Mutations in a minibinder against Schlafen-like protein 2

The target is the B30.2/SPRY domain of Schlafen-like protein 2 from Caenorhabditis elegans. The site spans several strands and their neighbouring loops, mixing lysines and an arginine with hydrophobic and polar side chains.

Target sequence: MADTSPRESKLNKQDQDLHLEIDETGLACKSEVKKRWLGARGTAGLYGNGKYYYEVTITSKGLCRVGWATLGGSLNIGKGLDSFGYGGTGMKSTHKKFDDYGLPFTLNDVIGCYLDLDSRTIWWSKNGEQFPAAFSIDVKYKNSNTCLFPAVLCQNSSLSVNFGSQPF

The starting binder, 81 residues long: MLEDLVKSVELEDDDDDLMVAIFLLKDKDDVPIQAILNEKGELLKISVLGDKDLKVTAEEVVEVLKKKFPEINIRMKIKKQ

Here is the predicted structure of the unmutated complex.
Amino acid sequence: MADTSPRESKLNKQDQDLHLEIDETGLACKSEVKKRWLGARGTAGLYGNGKYYYEVTITSKGLCRVGWATLGGSLNIGKGLDSFGYGGTGMKSTHKKFDDYGLPFTLNDVIGCYLDLDSRTIWWSKNGEQFPAAFSIDVKYKNSNTCLFPAVLCQNSSLSVNFGSQPF
Amino acid sequence: MLEDLVKSVELEDDDDDLMVAIFLLKDKDDVPIQAILNEKGELLKISVLGDKDLKVTAEEVVEVLKKKFPEINIRMKIKKQ
Repeated sequence: MADTSPRESKLNKQDQDLHLEIDETGLACKSEVKKRWLGARGTAGLYGNGKYYYEVTITSKGLCRVGWATLGGSLNIGKGLDSFGYGGTGMKSTHKKFDDYGLPFTLNDVIGCYLDLDSRTIWWSKNGEQFPAAFSIDVKYKNSNTCLFPAVLCQNSSLSVNFGSQPF
Repeated sequence: MLEDLVKSVELEDDDDDLMVAIFLLKDKDDVPIQAILNEKGELLKISVLGDKDLKVTAEEVVEVLKKKFPEINIRMKIKKQ
């Protein structure tokens, strides 16, 4: 049973694209690679029931995408199978489909990432302003074999995460 | 003129079908402009992040992009009546 507390999660150095720089805290990362997405998943998988939240602070002007993904797939969330993303352009994405959704975001913005396994809903907020439900998700994601992890992407950008070890 | 305000423009890919031009302005390092283009070079959307008082037009954005990236056929999307 993988009982890592979501609040004690870190960016997983064993589950990242090569050359993404995750710092010594495990809570910040950056990439200087232009025109290519590099990502990482968090260490805690979320399944069963419950409501989950983490925050991402954008620490650069480059593009980021943030959201949720299962293990084993591409870290390019929004394009990879079983991944769900919200990007700095304001678009949401899943299964290679990109749609208008929320506000664009950049340096100093704080993005809230929500997963409600009870209602099977994913959505986001920017600086406390919540947007409508972005995705209804399949019941399979409640199963521990296909559970969702926090996931972040950087393209010539940097960010930090708060999984709950600090007050929101 | 937007051209006179622009320090640099970075062109990034958001997916296979979209490009994002990020404008950095002189004297306003914390006020980026994003221009979203499709793979054909058509301007889809302009967003001004940070300083909401800054106003730019699609024509100004396209003119700067044409000069910075002459190899791309950048244009406005024209809606016909």

Every structure and outcome here comes from computational prediction, not from experiment. Each design mutates the best one so far, which we call the working design.

1. Binder D14, in the first strand, makes backbone hydrogen bonds to target W37 and R65, a salt bridge with R65 and a hydrogen bond to T89. Does D14→E improve on the starting design? Yes, predicted binding improves greatly. E14 keeps those bonds and also packs against target T89 and F98, while binder E12 settles against target K34 and L63. The extra methylene probably fills the site better without sacrificing the charge. This becomes the working design.

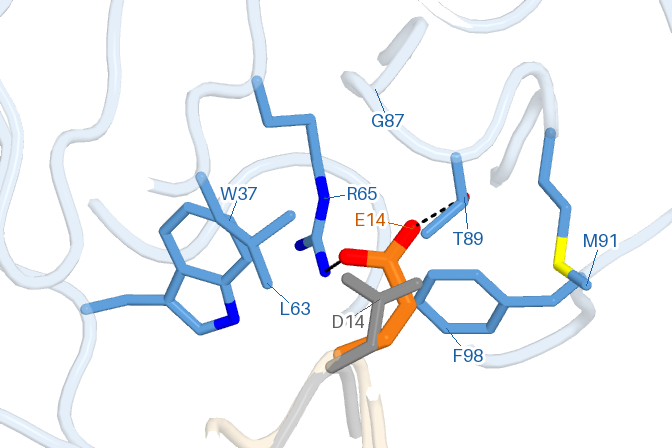
D14→E, with the old side chain gray, the new one orange, and target residues including W37, R65, T89 and F98 blue. Here and below, any dashes link polar atoms that lie close in one sampled model; the text follows the consensus of the predictions, so the two can differ.

2. Binder L11, on the same strand, rests against target K35. Imagine a design differing only by L11→V: how does its affinity compare? Predicted affinity is lower. V11 hardly reaches K35, and binder I22 loses contact with target G62. Valine is probably too short to lie along the lysine's hydrocarbon stem. We keep L11.

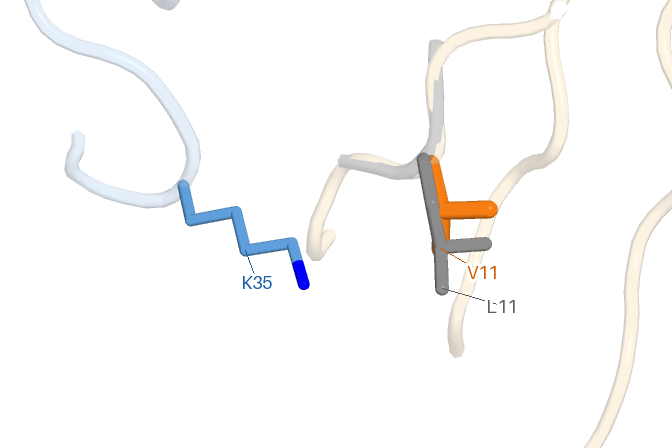
L11→V beside target K35.

3. Binder D15 lies against target F98 and K79, forming a salt bridge with the latter, while binder K45, in the fourth strand, grazes target D100. Is D15→P/K45→E a stronger or weaker binder? It is predicted to be much weaker. No reliable bound structure emerges, so there are no new contacts to inspect. Proline may distort the first strand as well as removing a charge, and glutamate may repel D100, but we cannot separate the two. Both are dropped.

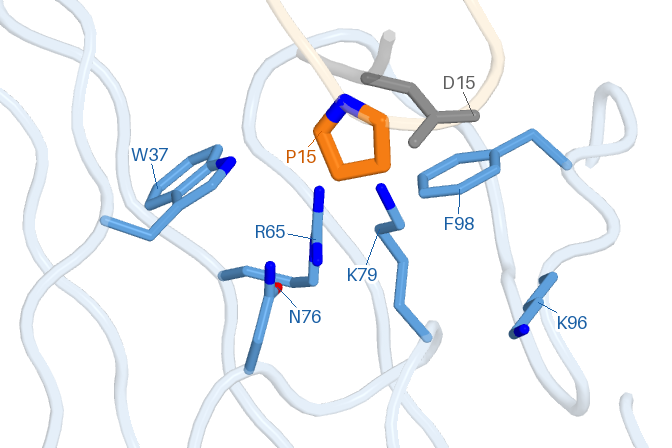
D15→P, overlaid on the earlier design's pose, near target R65, K79 and F98.

4. Binder D30 sits in a loop, just brushing target K61. What does D30→S do to recognition of the target? Modelled recognition looks essentially the same. S30 gains a backbone hydrogen bond to K61 as binder D29 loses its own, so one bond seems to replace another. The working design retains D30.

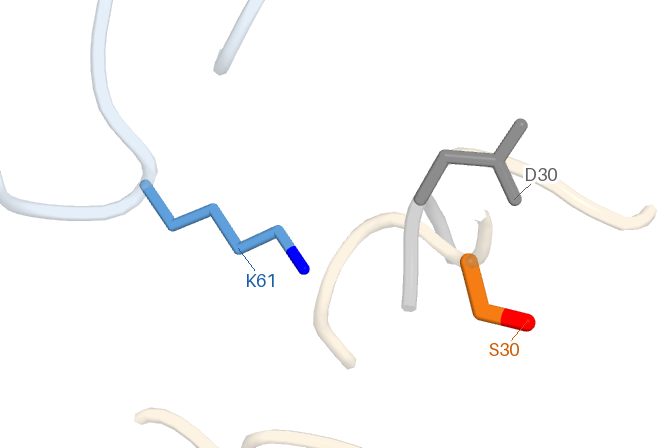
D30→S beside target K61.

5. Back in the first strand, binder D13 makes backbone hydrogen bonds to target W37 and Q155. Does D13→S make a better binder? No, predicted binding is no different. S13 preserves both bonds and adds contact with target K35. Bonding through the backbone probably leaves the side chain little to decide. D13 stays.

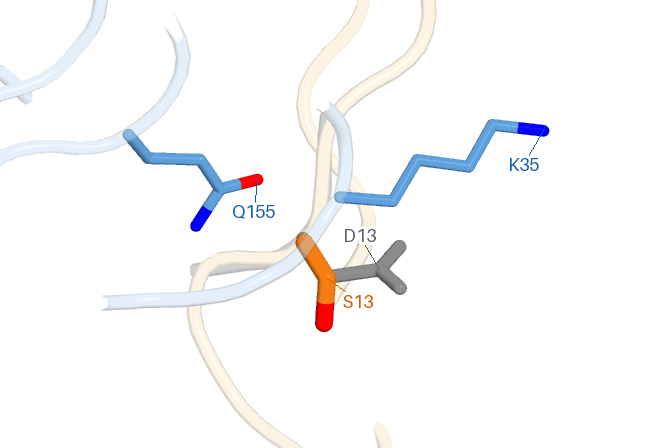
D13→S near target K35 and Q155.

6. Binder D15 contacts target K79 and F98, and binder L24, in the second strand, leans on target K61. Does D15→E/L24→W improve binding over the working design? No, predicted binding declines sharply. Both new residues keep the old contacts. Elsewhere, binder K7 comes close to the like-charged target K61, binder D29 loses its bond to K61, and binder K45 gains a salt bridge with target D100. Disturbance around K61 may contribute, but the contacts do not identify which mutation is costly. Neither is kept.

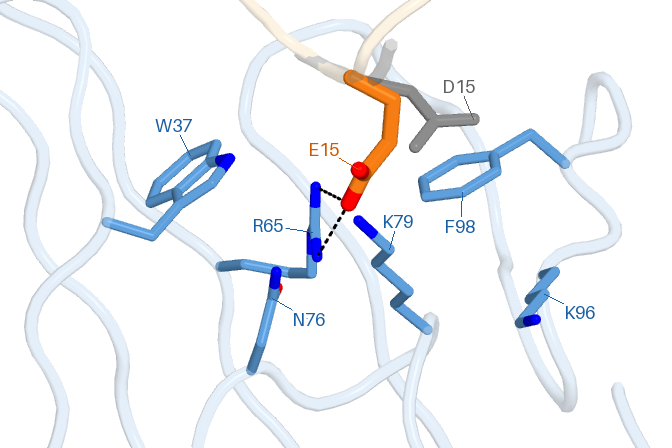
D15→E near target R65, K79 and F98.

7. Binder E14 bonds to target W37, R65 and T89 and nestles against T89 and F98. Suppose we change only E14→Q: what happens to affinity? Computed affinity is far lower. Of those contacts, Q14 retains only the backbone bond to R65. Binder D15 now bonds to target W37, R65 and N76, while binder D16 loses its salt bridge with target K79 and binder E12 loses packing. Glutamine is about the size of glutamate, so the missing charge likely drives this rearrangement. E14 stays.

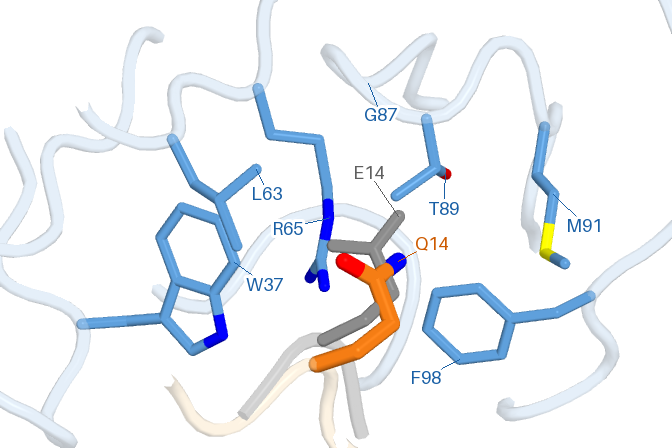
E14→Q among target W37, R65, T89 and F98.

8. Binder D13 has its backbone bonds to target W37 and Q155, and binder S47, in the fourth strand, scarcely meets target P104. Is D13→Q/S47→N stronger or weaker than the working design? Stronger, by prediction. Q13 lies against target K35 and keeps the Q155 bond, while N47 hydrogen-bonds to the backbone of target T89 and packs against P104. Binder L18 and K45 gain contacts with target F98 and D100 respectively, though binder E14 loses its T89 packing. Asparagine's longer reach may help, but this design alone cannot assign credit. Both mutations are carried forward.

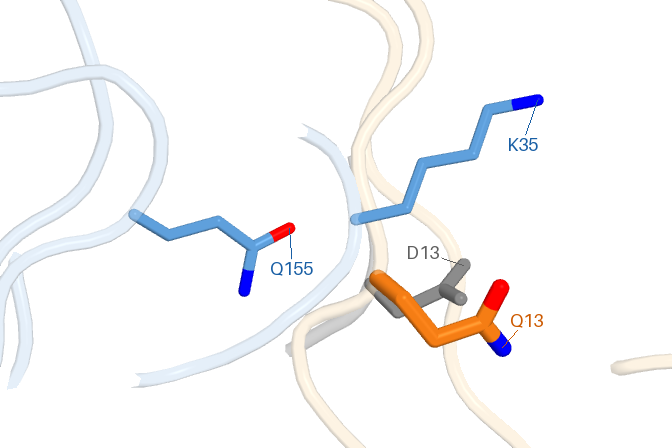
D13→Q near target K35 and Q155.

9. Binder E10, in the first strand, and D16, in the following loop, form salt bridges with target K34 and K79 respectively. How does E10→Q/D16→I affect the bound state? The modelled bound state is greatly destabilised. The binder can no longer be placed with confidence. Removing two acids that pair with lysines is a plausible cause, though their separate shares are unknown. We keep both acids.

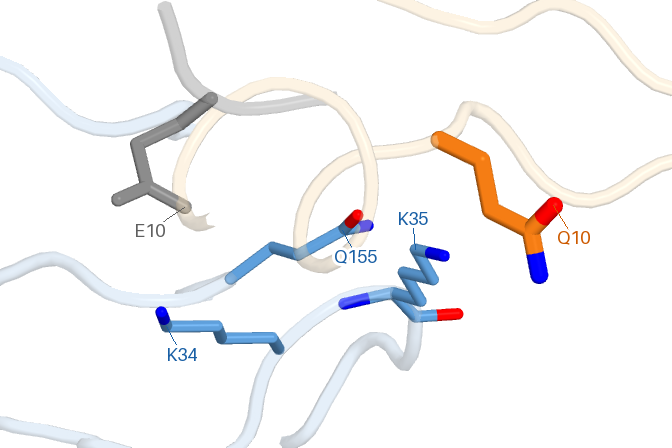
E10→Q, overlaid on the earlier design's pose, near target K34, K35 and Q155.

10. Binder P32, in the third strand, sits against target T106. What is the effect of P32→V on recognition? Predicted recognition improves. V32 keeps that contact and also reaches target K61. Its branched side chain probably spans the two better, and valine generally suits a strand better than proline does. V32 joins the working design.

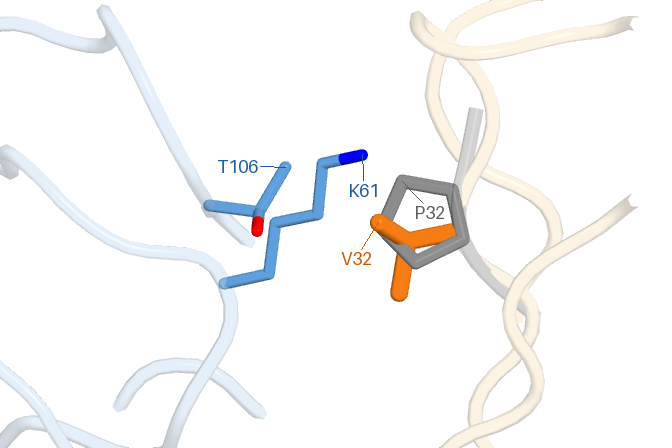
P32→V with target K61 and T106.

11. Further along that strand, binder Q34 hydrogen-bonds to the backbone of target G88. Does Q34→D give us a better binder? No, it is predicted to be a worse one. D34 only skims G88, and binder V20 loses contact with target T89. Aspartate is shorter and lacks the amide's hydrogen-bond donor, and either difference could explain the lost bond. Q34 stays.

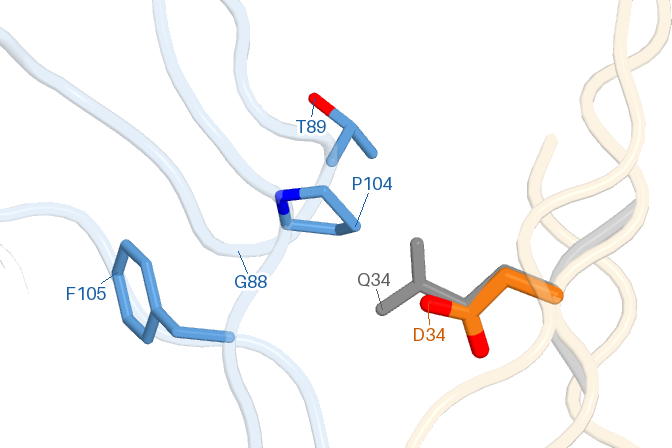
Q34→D near target G88, T89, P104 and F105.

12. Binder Q13 touches target K35 and, in the working design, makes backbone bonds to W37 and Q155. Binder L49, in the fourth strand, covers target P104, F105 and T106. Does Q13→D/L49→I improve binding? No, computed binding is on a par. Both positions keep their contacts, although binder E12 slips off target L63. Isoleucine seems to cover this patch about as well as leucine. Neither mutation is adopted.

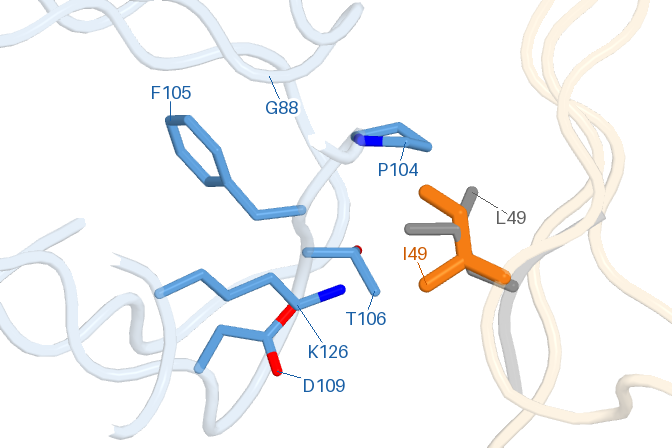
L49→I near target P104, F105 and T106.

13. Consider binder Q13 again, with its contacts to target K35, W37 and Q155. With Q13→S alone, how does affinity compare? Expected affinity is roughly unchanged. S13 keeps all three contacts, and binder E12 again leaves target L63. Aspartate, serine and glutamine appear interchangeable here, which points indirectly to S47→N as the source of the gain in design 8. Q13 remains.

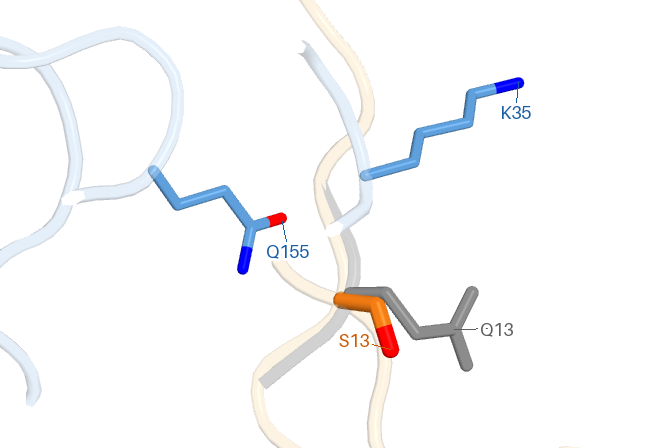
Q13→S near target K35 and Q155.

14. Binder D16 pairs its charge with target K79. What does D16→Y do to the bound state? The predicted bound state is destabilised. Y16 hydrogen-bonds to K79 and lies against it, but these neutral contacts apparently cannot replace the salt bridge. Binder E12 also loses contact with target L63, though that comes without evident cost in the previous two designs. We keep D16.

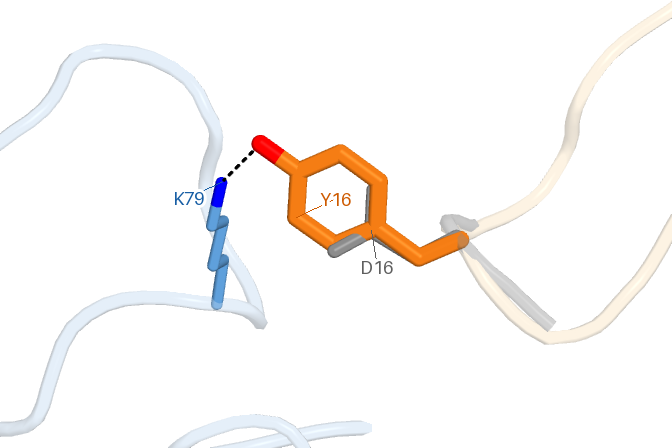
D16→Y beside target K79.

15. Binder E12 packs against target K34, L63 and Q155 and hydrogen-bonds to N156 and the K35 backbone. Binder E14 holds its salt bridge with target R65 and contacts W37, T89 and F98. How does E12→K/E14→L affect recognition? Modelled recognition suffers badly. K12 touches L63 and bonds to the Q155 backbone. L14 keeps its backbone bonds and rests on T89, but forms no salt bridge. Binder E10 and D15 also lose their bridges with target K34 and K79. A much less acidic strand probably suits this basic surface poorly, though neither mutation is tested alone. Both are discarded.

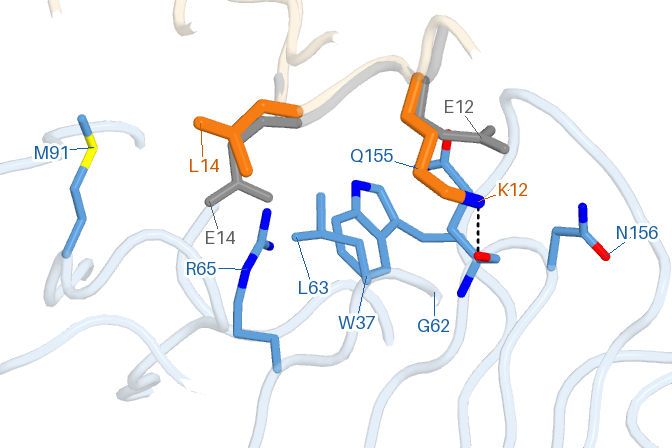
E12→K/E14→L among target W37, L63, R65, Q155 and N156.

The best overall is design 10, which carries D13→Q/D14→E/P32→V/S47→N. It is predicted to bind far better than the start, with a confidently modelled interface.

Its sequence: MLEDLVKSVELEQEDDDLMVAIFLLKDKDDVVIQAILNEKGELLKINVLGDKDLKVTAEEVVEVLKKKFPEINIRMKIKKQ

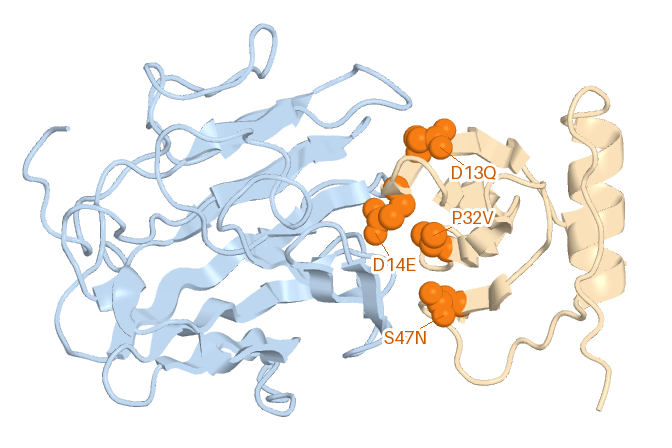
The whole final complex, with the target pale blue, the binder pale orange and side chains that differ from the start as orange spheres.

What, then, does this target want from a binder? The predictions favor an acidic first strand and adjoining loop, held by backbone hydrogen bonds and salt bridges. Binder position 14 does best with glutamate, which offers both charge for target R65 and reach toward F98. Binder E10 pairs with target K34, binder D15 and D16 pair with target K79, and binder E12 bonds to target K35 and N156, although the evidence for positions 10, 12 and 15 comes only from double mutations. Binder position 11 prefers leucine to valine, while 13 and 30 tolerate the polar replacements tried.

Across the other strands, the predictions favor hydrophobic packing alongside amides that reach the target's backbone. Binder L18, V20, I22, L24 and I36 cover the surface around target K61, L63, T89 and M91. Valine suits binder position 32, and either leucine or isoleucine appears to serve at 49. Binder Q34 and, by inference, N47 supply useful bonds to target G88 and T89.

The changes to avoid are removing the acids that face basic target residues and shortening binder positions 11, 14 or 34. The pairs D15→P/K45→E and D15→E/L24→W are also strongly disfavored, and the second shows that keeping the same charges does not guarantee the same predicted binding.